Biochemist: A lone tryptophan sits in the helical site on our target, Mediator of RNA polymerase II transcription subunit 22 from Nippostrongylus brasiliensis.

The target sequence is MSAQLITQKRLLSRYGNKLEKVISSFKEECLEGLQVSEGSSRTERLDSIRRLEESIGAIEAVTAKLENTLGEYTVFVDSDGKVPASEWEQYVETAESSLAKALDYLVLLKARLRSFKAAESL

The starting minibinder, of 83 residues, is DDRDARDFSVADRFLIRRIIRLFIIIIRLARESGDPEAYRRFLEMFARAMARGRGGRFNRRELRELYFILKQQLDKLLDKRSN

Predicted starting complex, target first:
């Protein structure tokens, strides 16, 4: 097994775990904890916008790293030809599961951000 | 680009999965937008992109191009919805 393959597997696990942690952290704060309300102050709404933008940015950054690493991994698996299907299937499925969650949450977070921004405009 | 590849390579299957997921999300968002032109514009764009494939099959370069086009479309849709 090549050193490159070992490194890519480590990065897939690391970025996958990081993505799951970042999603979990911001899900609680931004999806469950922030809602547009008629009684909220302008300062509270602007802070909520800032928090949503920060969480979206963080999720997108880790998503990009995981996507890139997974892309490189799959190309290497193709060119190497020696990685058992049971192994690469596990890594691809695990990473794709995390990427799918991230995409779903990004859609929800951006919809929530739109709600806060709409409340700020005339 | 393997002539014997009735099965897609691992990298191609990964790209196809991501393309399908993006397509489903974009269709959902376009329908939920309340803007019927967003849905129609996306379908026209996607049909043009699909017509560029060779009998409905894409090589890896074409799959990457389609993926980036869809990703750009999603970003535009989400950014415009956030305005």
């Amino acid at each position: 097994m090549s050193a490159q393959l070992i490194t890519q597997k480590r990065l897939l696990s690391r970025y996958g775990n990081k993505l799951e942690k970042v999603i979990s952290s911001f899900k609680e704060e931004c999806l469950e904890g922030l809602q547009v309300s008629e009684g909220s102050s302008r300062t509270e709404r602007l802070d909520s916008i800032r928090r949503l933008e920060e969480s979206i940015g963080a999720i997108e950054a880790v998503t990009a790293k995981l996507e890139n690493t997974l892309g490189e991994y799959t190309v290497f698996v193709d060119s190497d030809g020696k990685v058992p299907a049971s192994e690469w299937e596990q890594y691809v499925e695990t990473a794709e599961s995390s990427l799918a969650k991230a995409l779903d949450y990004l859609v929800l977070l951006k919809a929530r951000l739109r709600s806060f921004k709409a409340a700020e405009s005339l | 680009d393997d002539r014997d590849a009735r099965d897609f390579s691992v990298a191609d299957r990964f790209l196809i999965r991501r393309i399908i997921r993006l397509f489903i999300i974009i269709i959902r968002l376009a329908r939920e937008s309340g803007d019927p032109e967003a849905y129609r514009r996306f379908l026209e764009m996607f049909a043009r992109a699909m017509a560029r494939g060779r009998g409905g099959r894409f090589n890896r370069r074409e799959l990457r191009e389609l993926y980036f086009i869809l990703k750009q479309q999603l970003d535009k849709l989400l950014d415009k919805r956030s305005n």

How do they meet?

Structural biologist: The structures, and every verdict on whether an edit helps, harms or leaves binding alone, are computed rather than measured. Binder helix 1 runs from target Asp78 and Trp88 to Leu103 and Val107, while helix 3 reaches target Glu67 and Lys110.

Biochemist: What comes of changing binder alanine 11 to leucine, arginine 13 to glutamate, arginine 17 to isoleucine and leucine 29 to tryptophan?

Structural biologist: The calculation disfavors these helix 1 edits and finds no reliable placement. Binder Ala11 originally nestles against target Thr74 and Val75, where leucine may be too large, but no single edit can be blamed.

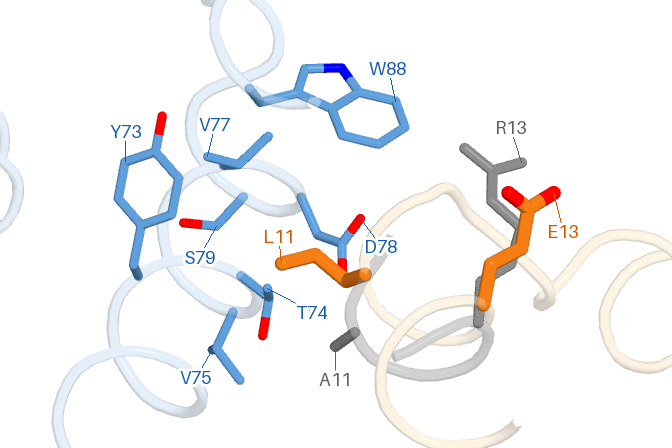
Alanine 11 to leucine and arginine 13 to glutamate, overlaid on the earlier pose near target Thr74 and Trp88, with old side chains gray, new ones orange and target residues blue. The close-ups each come from a single predicted structure, whose polar contacts are dashed; the discussion ignores those that don't recur across predictions.

Biochemist: And arginine 13 to histidine with leucine 29 to histidine?

Structural biologist: That is predicted to be strongly deleterious. The original residues lean on target Trp88 and Val107, respectively. Polar histidine may suit valine poorly, though the new pose is too uncertain to tell.

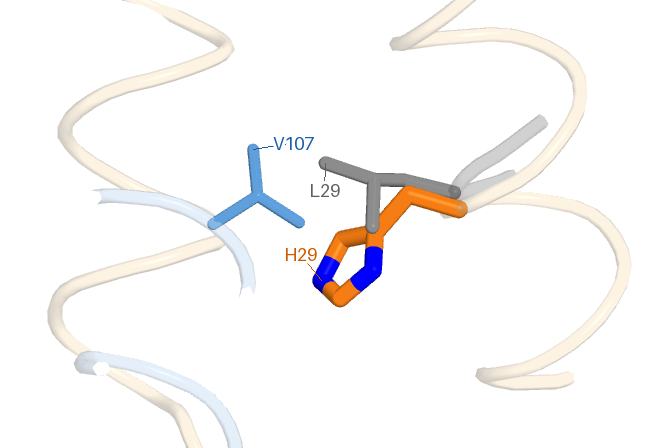
Leucine 29 to histidine, overlaid on the earlier pose beside target Val107.

Biochemist: What about serine 9 to proline and leucine 78 to isoleucine?

Structural biologist: The pair is strongly favored and gives the best design so far. On helix 3, Ile78 keeps leucine's contact with target Lys110 and adds Val107 and Ala111, while binder Leu74 also settles against Val107. In the loop, Pro9 gives up serine's hydrogen bond to target Asp78. Better nonpolar packing or a stiffer loop could account for the gain.

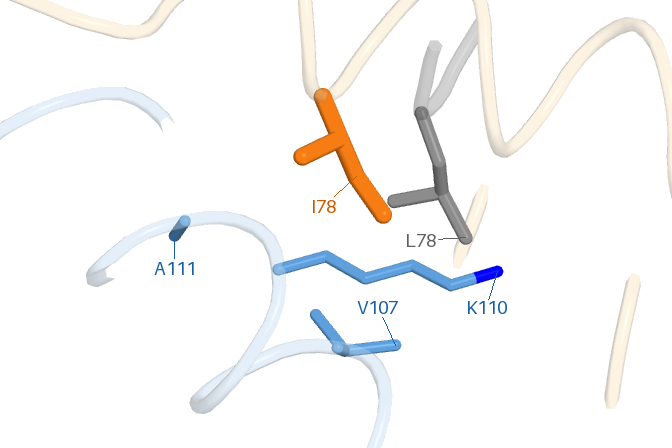
Leucine 78 to isoleucine among target Val107, Lys110 and Ala111.

Biochemist: Building on that, aspartate 75 to tyrosine and aspartate 79 to glutamine?

Structural biologist: The calculation strongly disfavors them. Binder Tyr75 rests against target Lys110 without aspartate's salt bridge, and Gln79 only grazes target Arg114, which Asp79 contacts. This basic patch probably prefers acidic partners on helix 3.

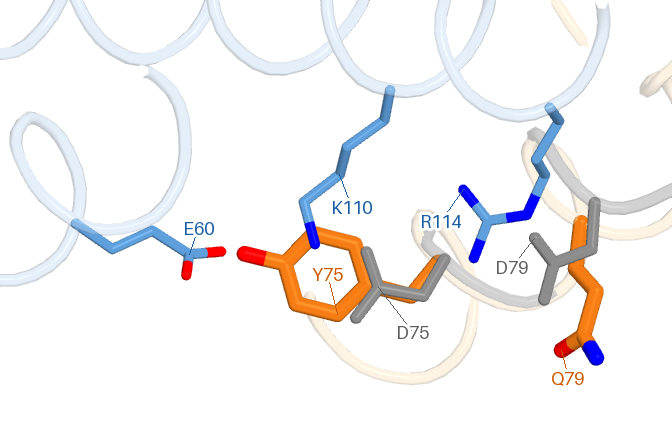
Aspartate 75 to tyrosine and aspartate 79 to glutamine, with target Glu60, Lys110 and Arg114.

Biochemist: Suppose we change leucine 74 to phenylalanine, aspartate 75 to methionine, isoleucine 78 to valine and serine 82 to alanine.

Structural biologist: The predicted effect is strongly deleterious. Binder Phe74 additionally reaches target Leu103, but Met75 cannot form the salt bridge to Lys110, the shorter Val78 lets go of Val107 and Ala111, and Ala82 leaves Arg114. Those losses plausibly outweigh the gain.

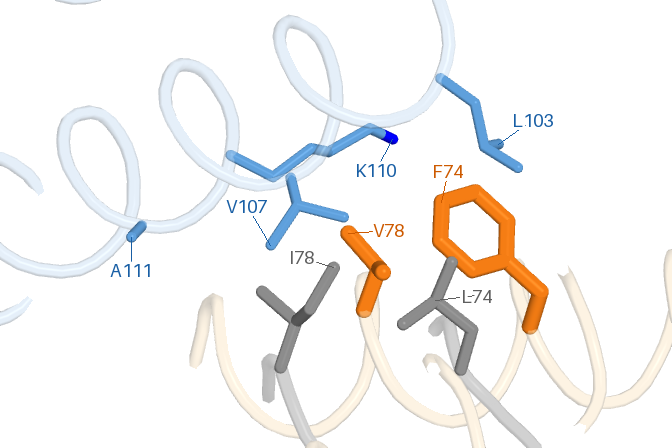
Isoleucine 78 to valine and leucine 74 to phenylalanine, with target Leu103, Val107, Lys110 and Ala111.

Biochemist: How about arginine 21 to methionine with tyrosine 67 to glycine?

Structural biologist: This design is disfavored. Binder Met21 preserves the packing against target Ala100 and Leu103, whereas Gly67 loses tyrosine's hydrogen bond to target Glu67. Flexible glycine may also weaken helix 3.

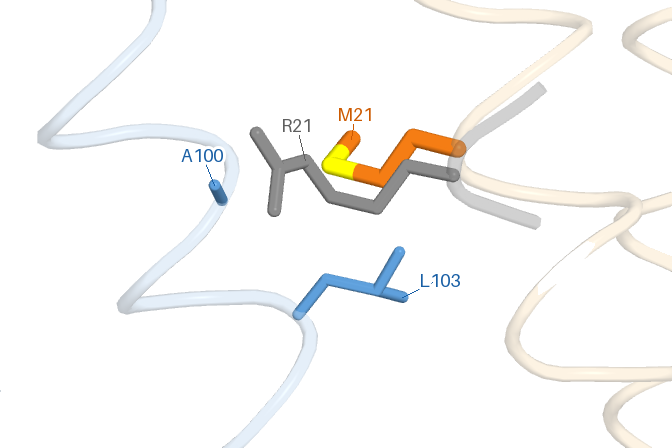
Arginine 21 to methionine beside target Ala100 and Leu103.

Biochemist: Arginine 13 to threonine and aspartate 79 to threonine?

Structural biologist: They are predicted to be neutral and are not kept. Binder Thr13 loses target Trp88, and Thr79 trades Arg114 for a faint touch on Lys110. A salt bridge from binder Lys71 to target Glu67 may compensate. Neither original side chain seems indispensable.

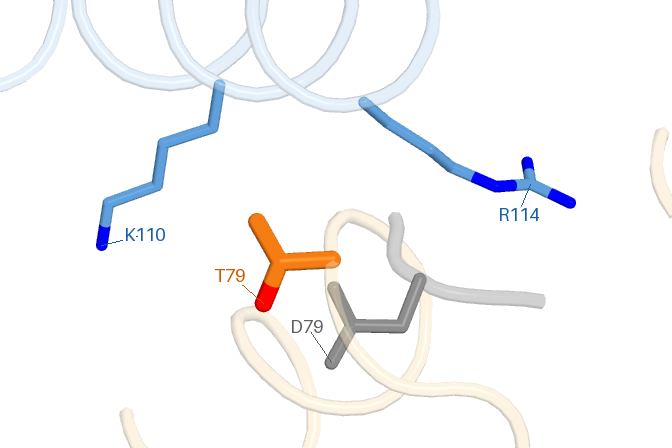
Aspartate 79 to threonine near target Lys110 and Arg114.

Biochemist: Take valine 10 to methionine, arginine 13 to asparagine, phenylalanine 14 to methionine and leucine 29 to glutamine.

Structural biologist: The calculation disfavors that combination. Binder Met10 adds target Val77 and Gln29 meets Val107, but Asn13 loses Trp88, and Met14 exchanges Leu70 and Leu99 for Val92. Binder Arg18 also switches its salt bridge from target Glu67 to Glu96, so the cause is hard to locate.

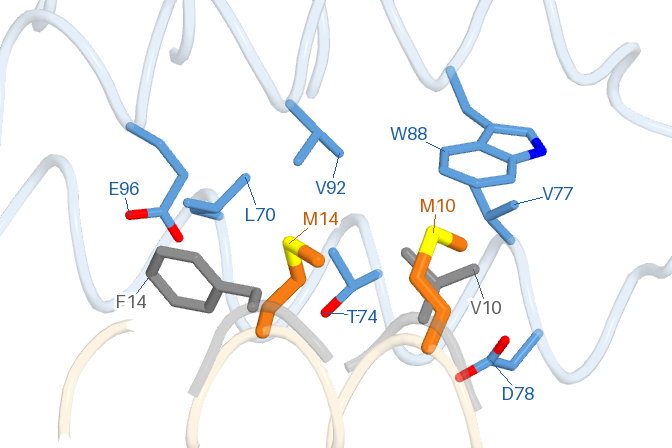
Valine 10 to methionine and phenylalanine 14 to methionine, with target Leu70, Val77, Trp88 and Val92.

Biochemist: What of arginine 13 to alanine with arginine 18 to asparagine?

Structural biologist: It is strongly disfavored. Binder Ala13 no longer reaches target Trp88, and uncharged Asn18 loses the salt bridge to Glu67. Since the threonine design tolerates losing Arg13, I suspect Arg18 matters more.

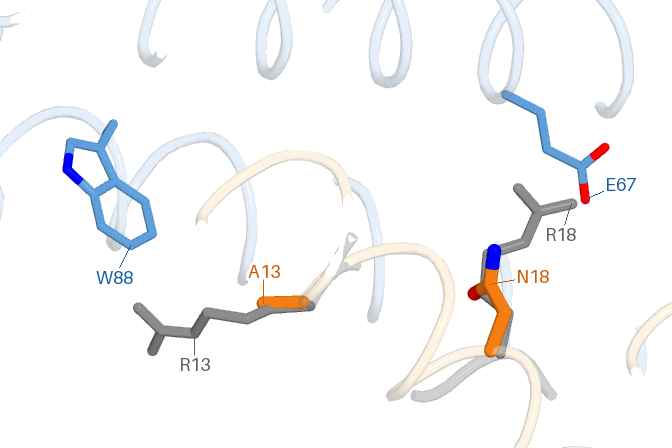
Arginine 18 to asparagine and arginine 13 to alanine, with target Glu67 and Trp88.

Biochemist: And proline 9 to isoleucine, leucine 22 to phenylalanine, leucine 74 to phenylalanine and serine 82 to arginine?

Structural biologist: These are predicted to be highly deleterious, with no dependable pose. Binder Leu22 and Leu74 normally lie against target Leu103 and Val107. Aromatic rings might crowd that patch, but there are no trustworthy new contacts to show it.

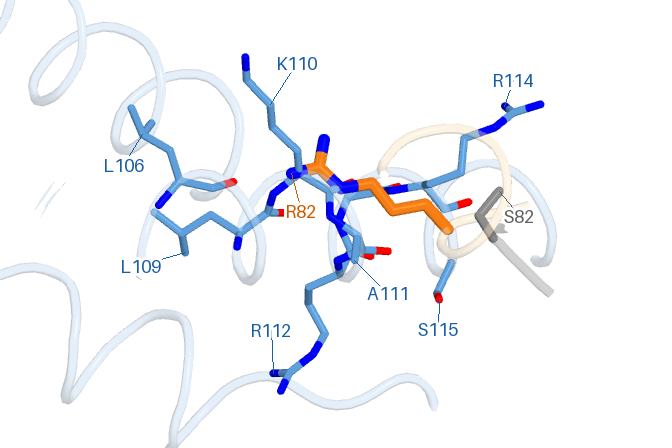
Serine 82 to arginine, overlaid on the earlier pose near target Lys110, Ala111 and Arg114.

Biochemist: How do alanine 11 to serine and asparagine 83 to leucine fare?

Structural biologist: The calculation strongly disfavors them. Binder Ser11 hydrogen bonds to target Thr74 and Asp78 but loses alanine's packing against Thr74 and Val75. The binder shifts, and its Val10 loses a backbone hydrogen bond to Asp78. Position 83 has no stable contact either way, so the new hydroxyl is the likelier cause.

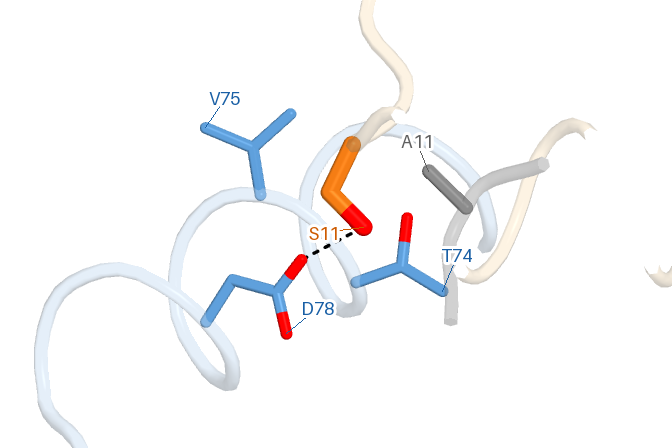
Alanine 11 to serine beside target Thr74, Val75 and Asp78.

Biochemist: What about valine 10 to methionine with arginine 13 to valine?

Structural biologist: That pair is predicted to be deleterious. Binder Met10 gains target Val77 but stops packing against Asp78, though the backbone hydrogen bond survives. Binder Val13 loses Trp88, and Phe14 moves from target Leu70 and Leu99 toward Val92. Helix 1 may simply sit less snugly.

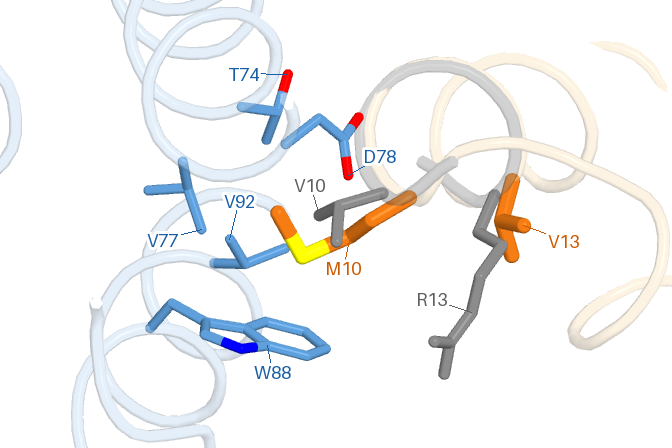
Valine 10 to methionine and arginine 13 to valine, with target Val77, Asp78 and Trp88.

Biochemist: Valine 10 to tyrosine and aspartate 79 to tyrosine?

Structural biologist: Together they are disfavored. The pose moves, and binder Tyr10 keeps target Trp88 but loses Thr74 and the backbone hydrogen bond to Asp78, suggesting the ring is too bulky. Binder Tyr79 meets target Lys110 instead of Arg114.

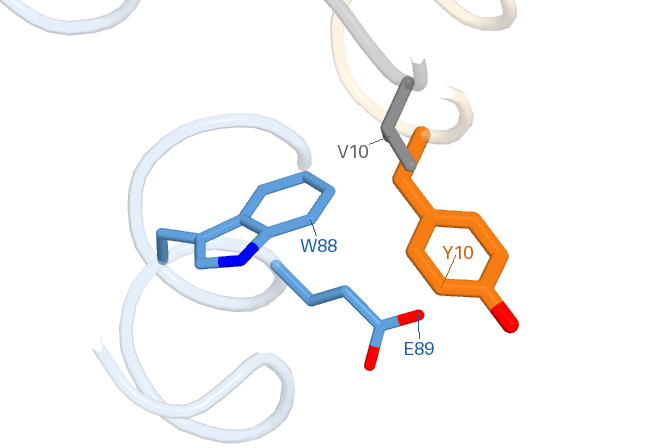
Valine 10 to tyrosine near target Trp88 and Glu89, with the old binder overlaid on the new pose.

Biochemist: And leucine 74 to glycine with serine 82 to methionine?

Structural biologist: The prediction is strongly deleterious, and the binder cannot be placed reliably. Glycine removes the side chain that covers target Val107 and may loosen helix 3. Methionine replaces a serine touching target Arg114, so it could contribute too.

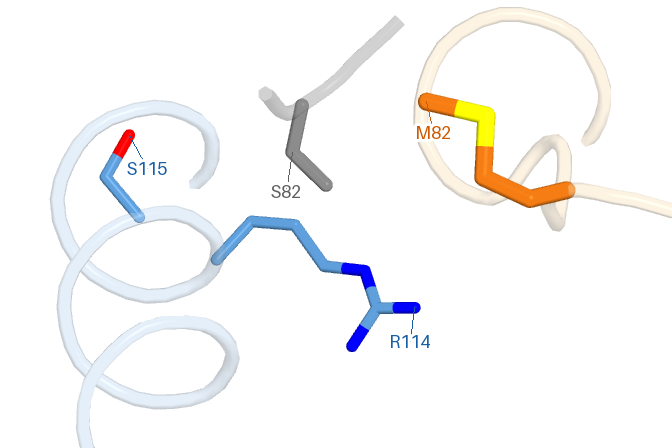
Serine 82 to methionine, overlaid on the earlier pose near target Arg114 and Ser115.

Biochemist: What happens with aspartate 1 to asparagine and valine 10 to isoleucine?

Structural biologist: The calculation favors them, making this the best design so far. Binder Ile10 retains valine's contacts with target Thr74, Asp78 and Trp88 and adds Val77. Binder Phe14 moves from target Leu70 and Leu99 toward Trp88, Val92 and Glu93. Residue 1 makes no lasting contact, so the gain probably comes from isoleucine's extra carbon on the same branched shape.

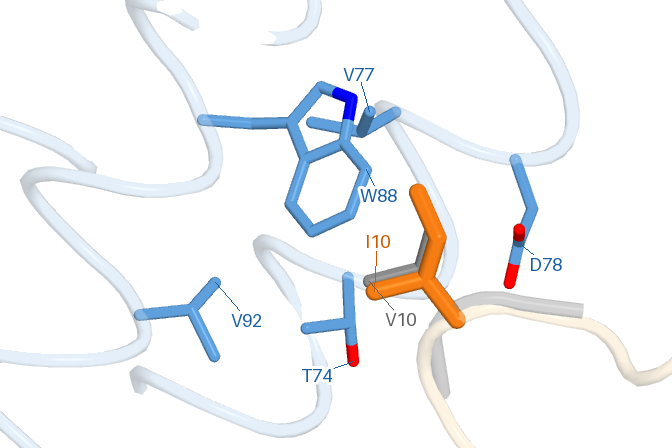
Valine 10 to isoleucine among target Thr74, Val77, Asp78 and Trp88.

Biochemist: From there, phenylalanine 14 to valine, aspartate 79 to glutamate, arginine 81 to leucine and serine 82 to proline?

Structural biologist: This set is predicted to be beneficial and is carried forward. Binder Val14 keeps target Val92 and trades Trp88, Glu93 and Glu96 for Leu70 and Thr74, a less charged setting that may suit a nonpolar group. Binder Glu79 and Leu81 make backbone hydrogen bonds to target Arg114, replacing Asp79's salt bridge, while Pro82 has no steady partner. The credit belongs to the set.

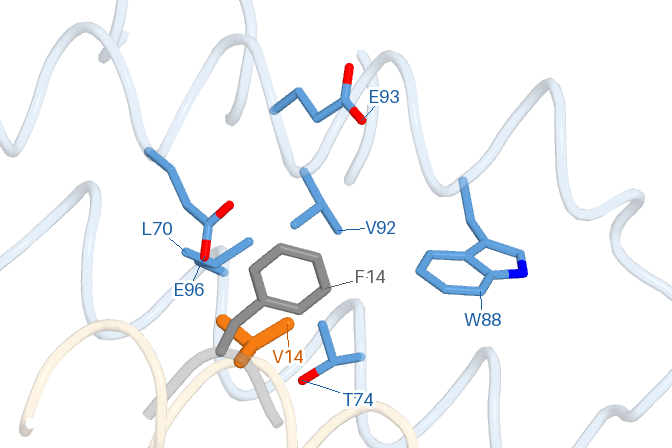
Phenylalanine 14 to valine among target Leu70, Thr74, Trp88 and Val92.

Biochemist: How about phenylalanine 8 to asparagine and phenylalanine 42 to tyrosine?

Structural biologist: They come out neutral in the calculation and are not kept. In the binder's loop, Asn8 gains contact with target Asp78 to no evident benefit, and position 42 on helix 2 stays out of the interface.

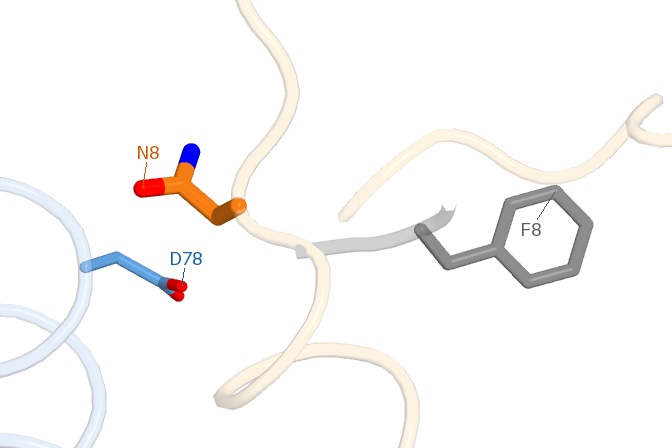
Phenylalanine 8 to asparagine near target Asp78, with the old binder overlaid on the new pose.

Biochemist: And isoleucine 25 to asparagine with isoleucine 78 to tryptophan?

Structural biologist: That design is strongly disfavored. Binder Asn25 still touches target Leu103, but sets a polar amide against it. Binder Trp78 reaches target Ala111 and Arg114 while leaving Val107. Binder Arg21, Leu22 and Leu74 also lose packing, as though the large ring props the surfaces apart.

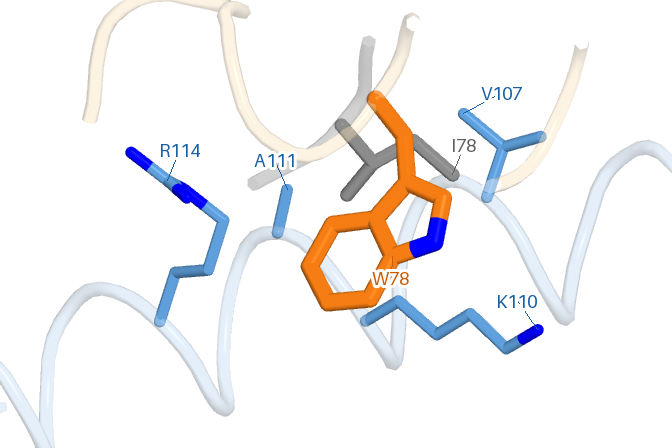
Isoleucine 78 to tryptophan among target Val107, Lys110, Ala111 and Arg114.

Biochemist: Which design is best overall?

Structural biologist: The one carrying Asn1, Pro9, Ile10, Val14, Ile78, Glu79, Leu81 and Pro82. The calculation strongly favors it over the start and models its interface with confidence.

Its sequence is NDRDARDFPIADRVLIRRIIRLFIIIIRLARESGDPEAYRRFLEMFARAMARGRGGRFNRRELRELYFILKQQLDKLIEKLPN

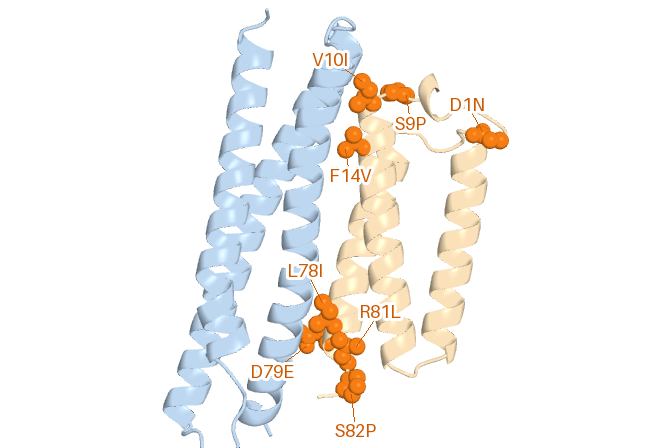
The final complex, with the target pale blue, the binder pale orange and side chains that differ from the start as orange spheres.

Biochemist: So what does this target want from a binder?

Structural biologist: Because the edits come in groups, individual preferences are inferred. The predictions favor compact nonpolar residues on helix 1: Ile10 against target Trp88, Ala11 against Thr74 and Val75, both with backbone hydrogen bonds to Asp78, and Val14 against Leu70 and Val92. They favor aliphatic binder residues at 22, 25, 74 and 78 over target Leu103 and Val107. Around these patches, they favor binder Arg18 and Tyr67 facing target Glu67, binder Asp75 facing Lys110, and backbone hydrogen bonds to Arg114. Avoid large rings at binder positions 10 and 78, polar groups at 11 and 25, glycine in helix 3, and loss of charge at 18 or 75.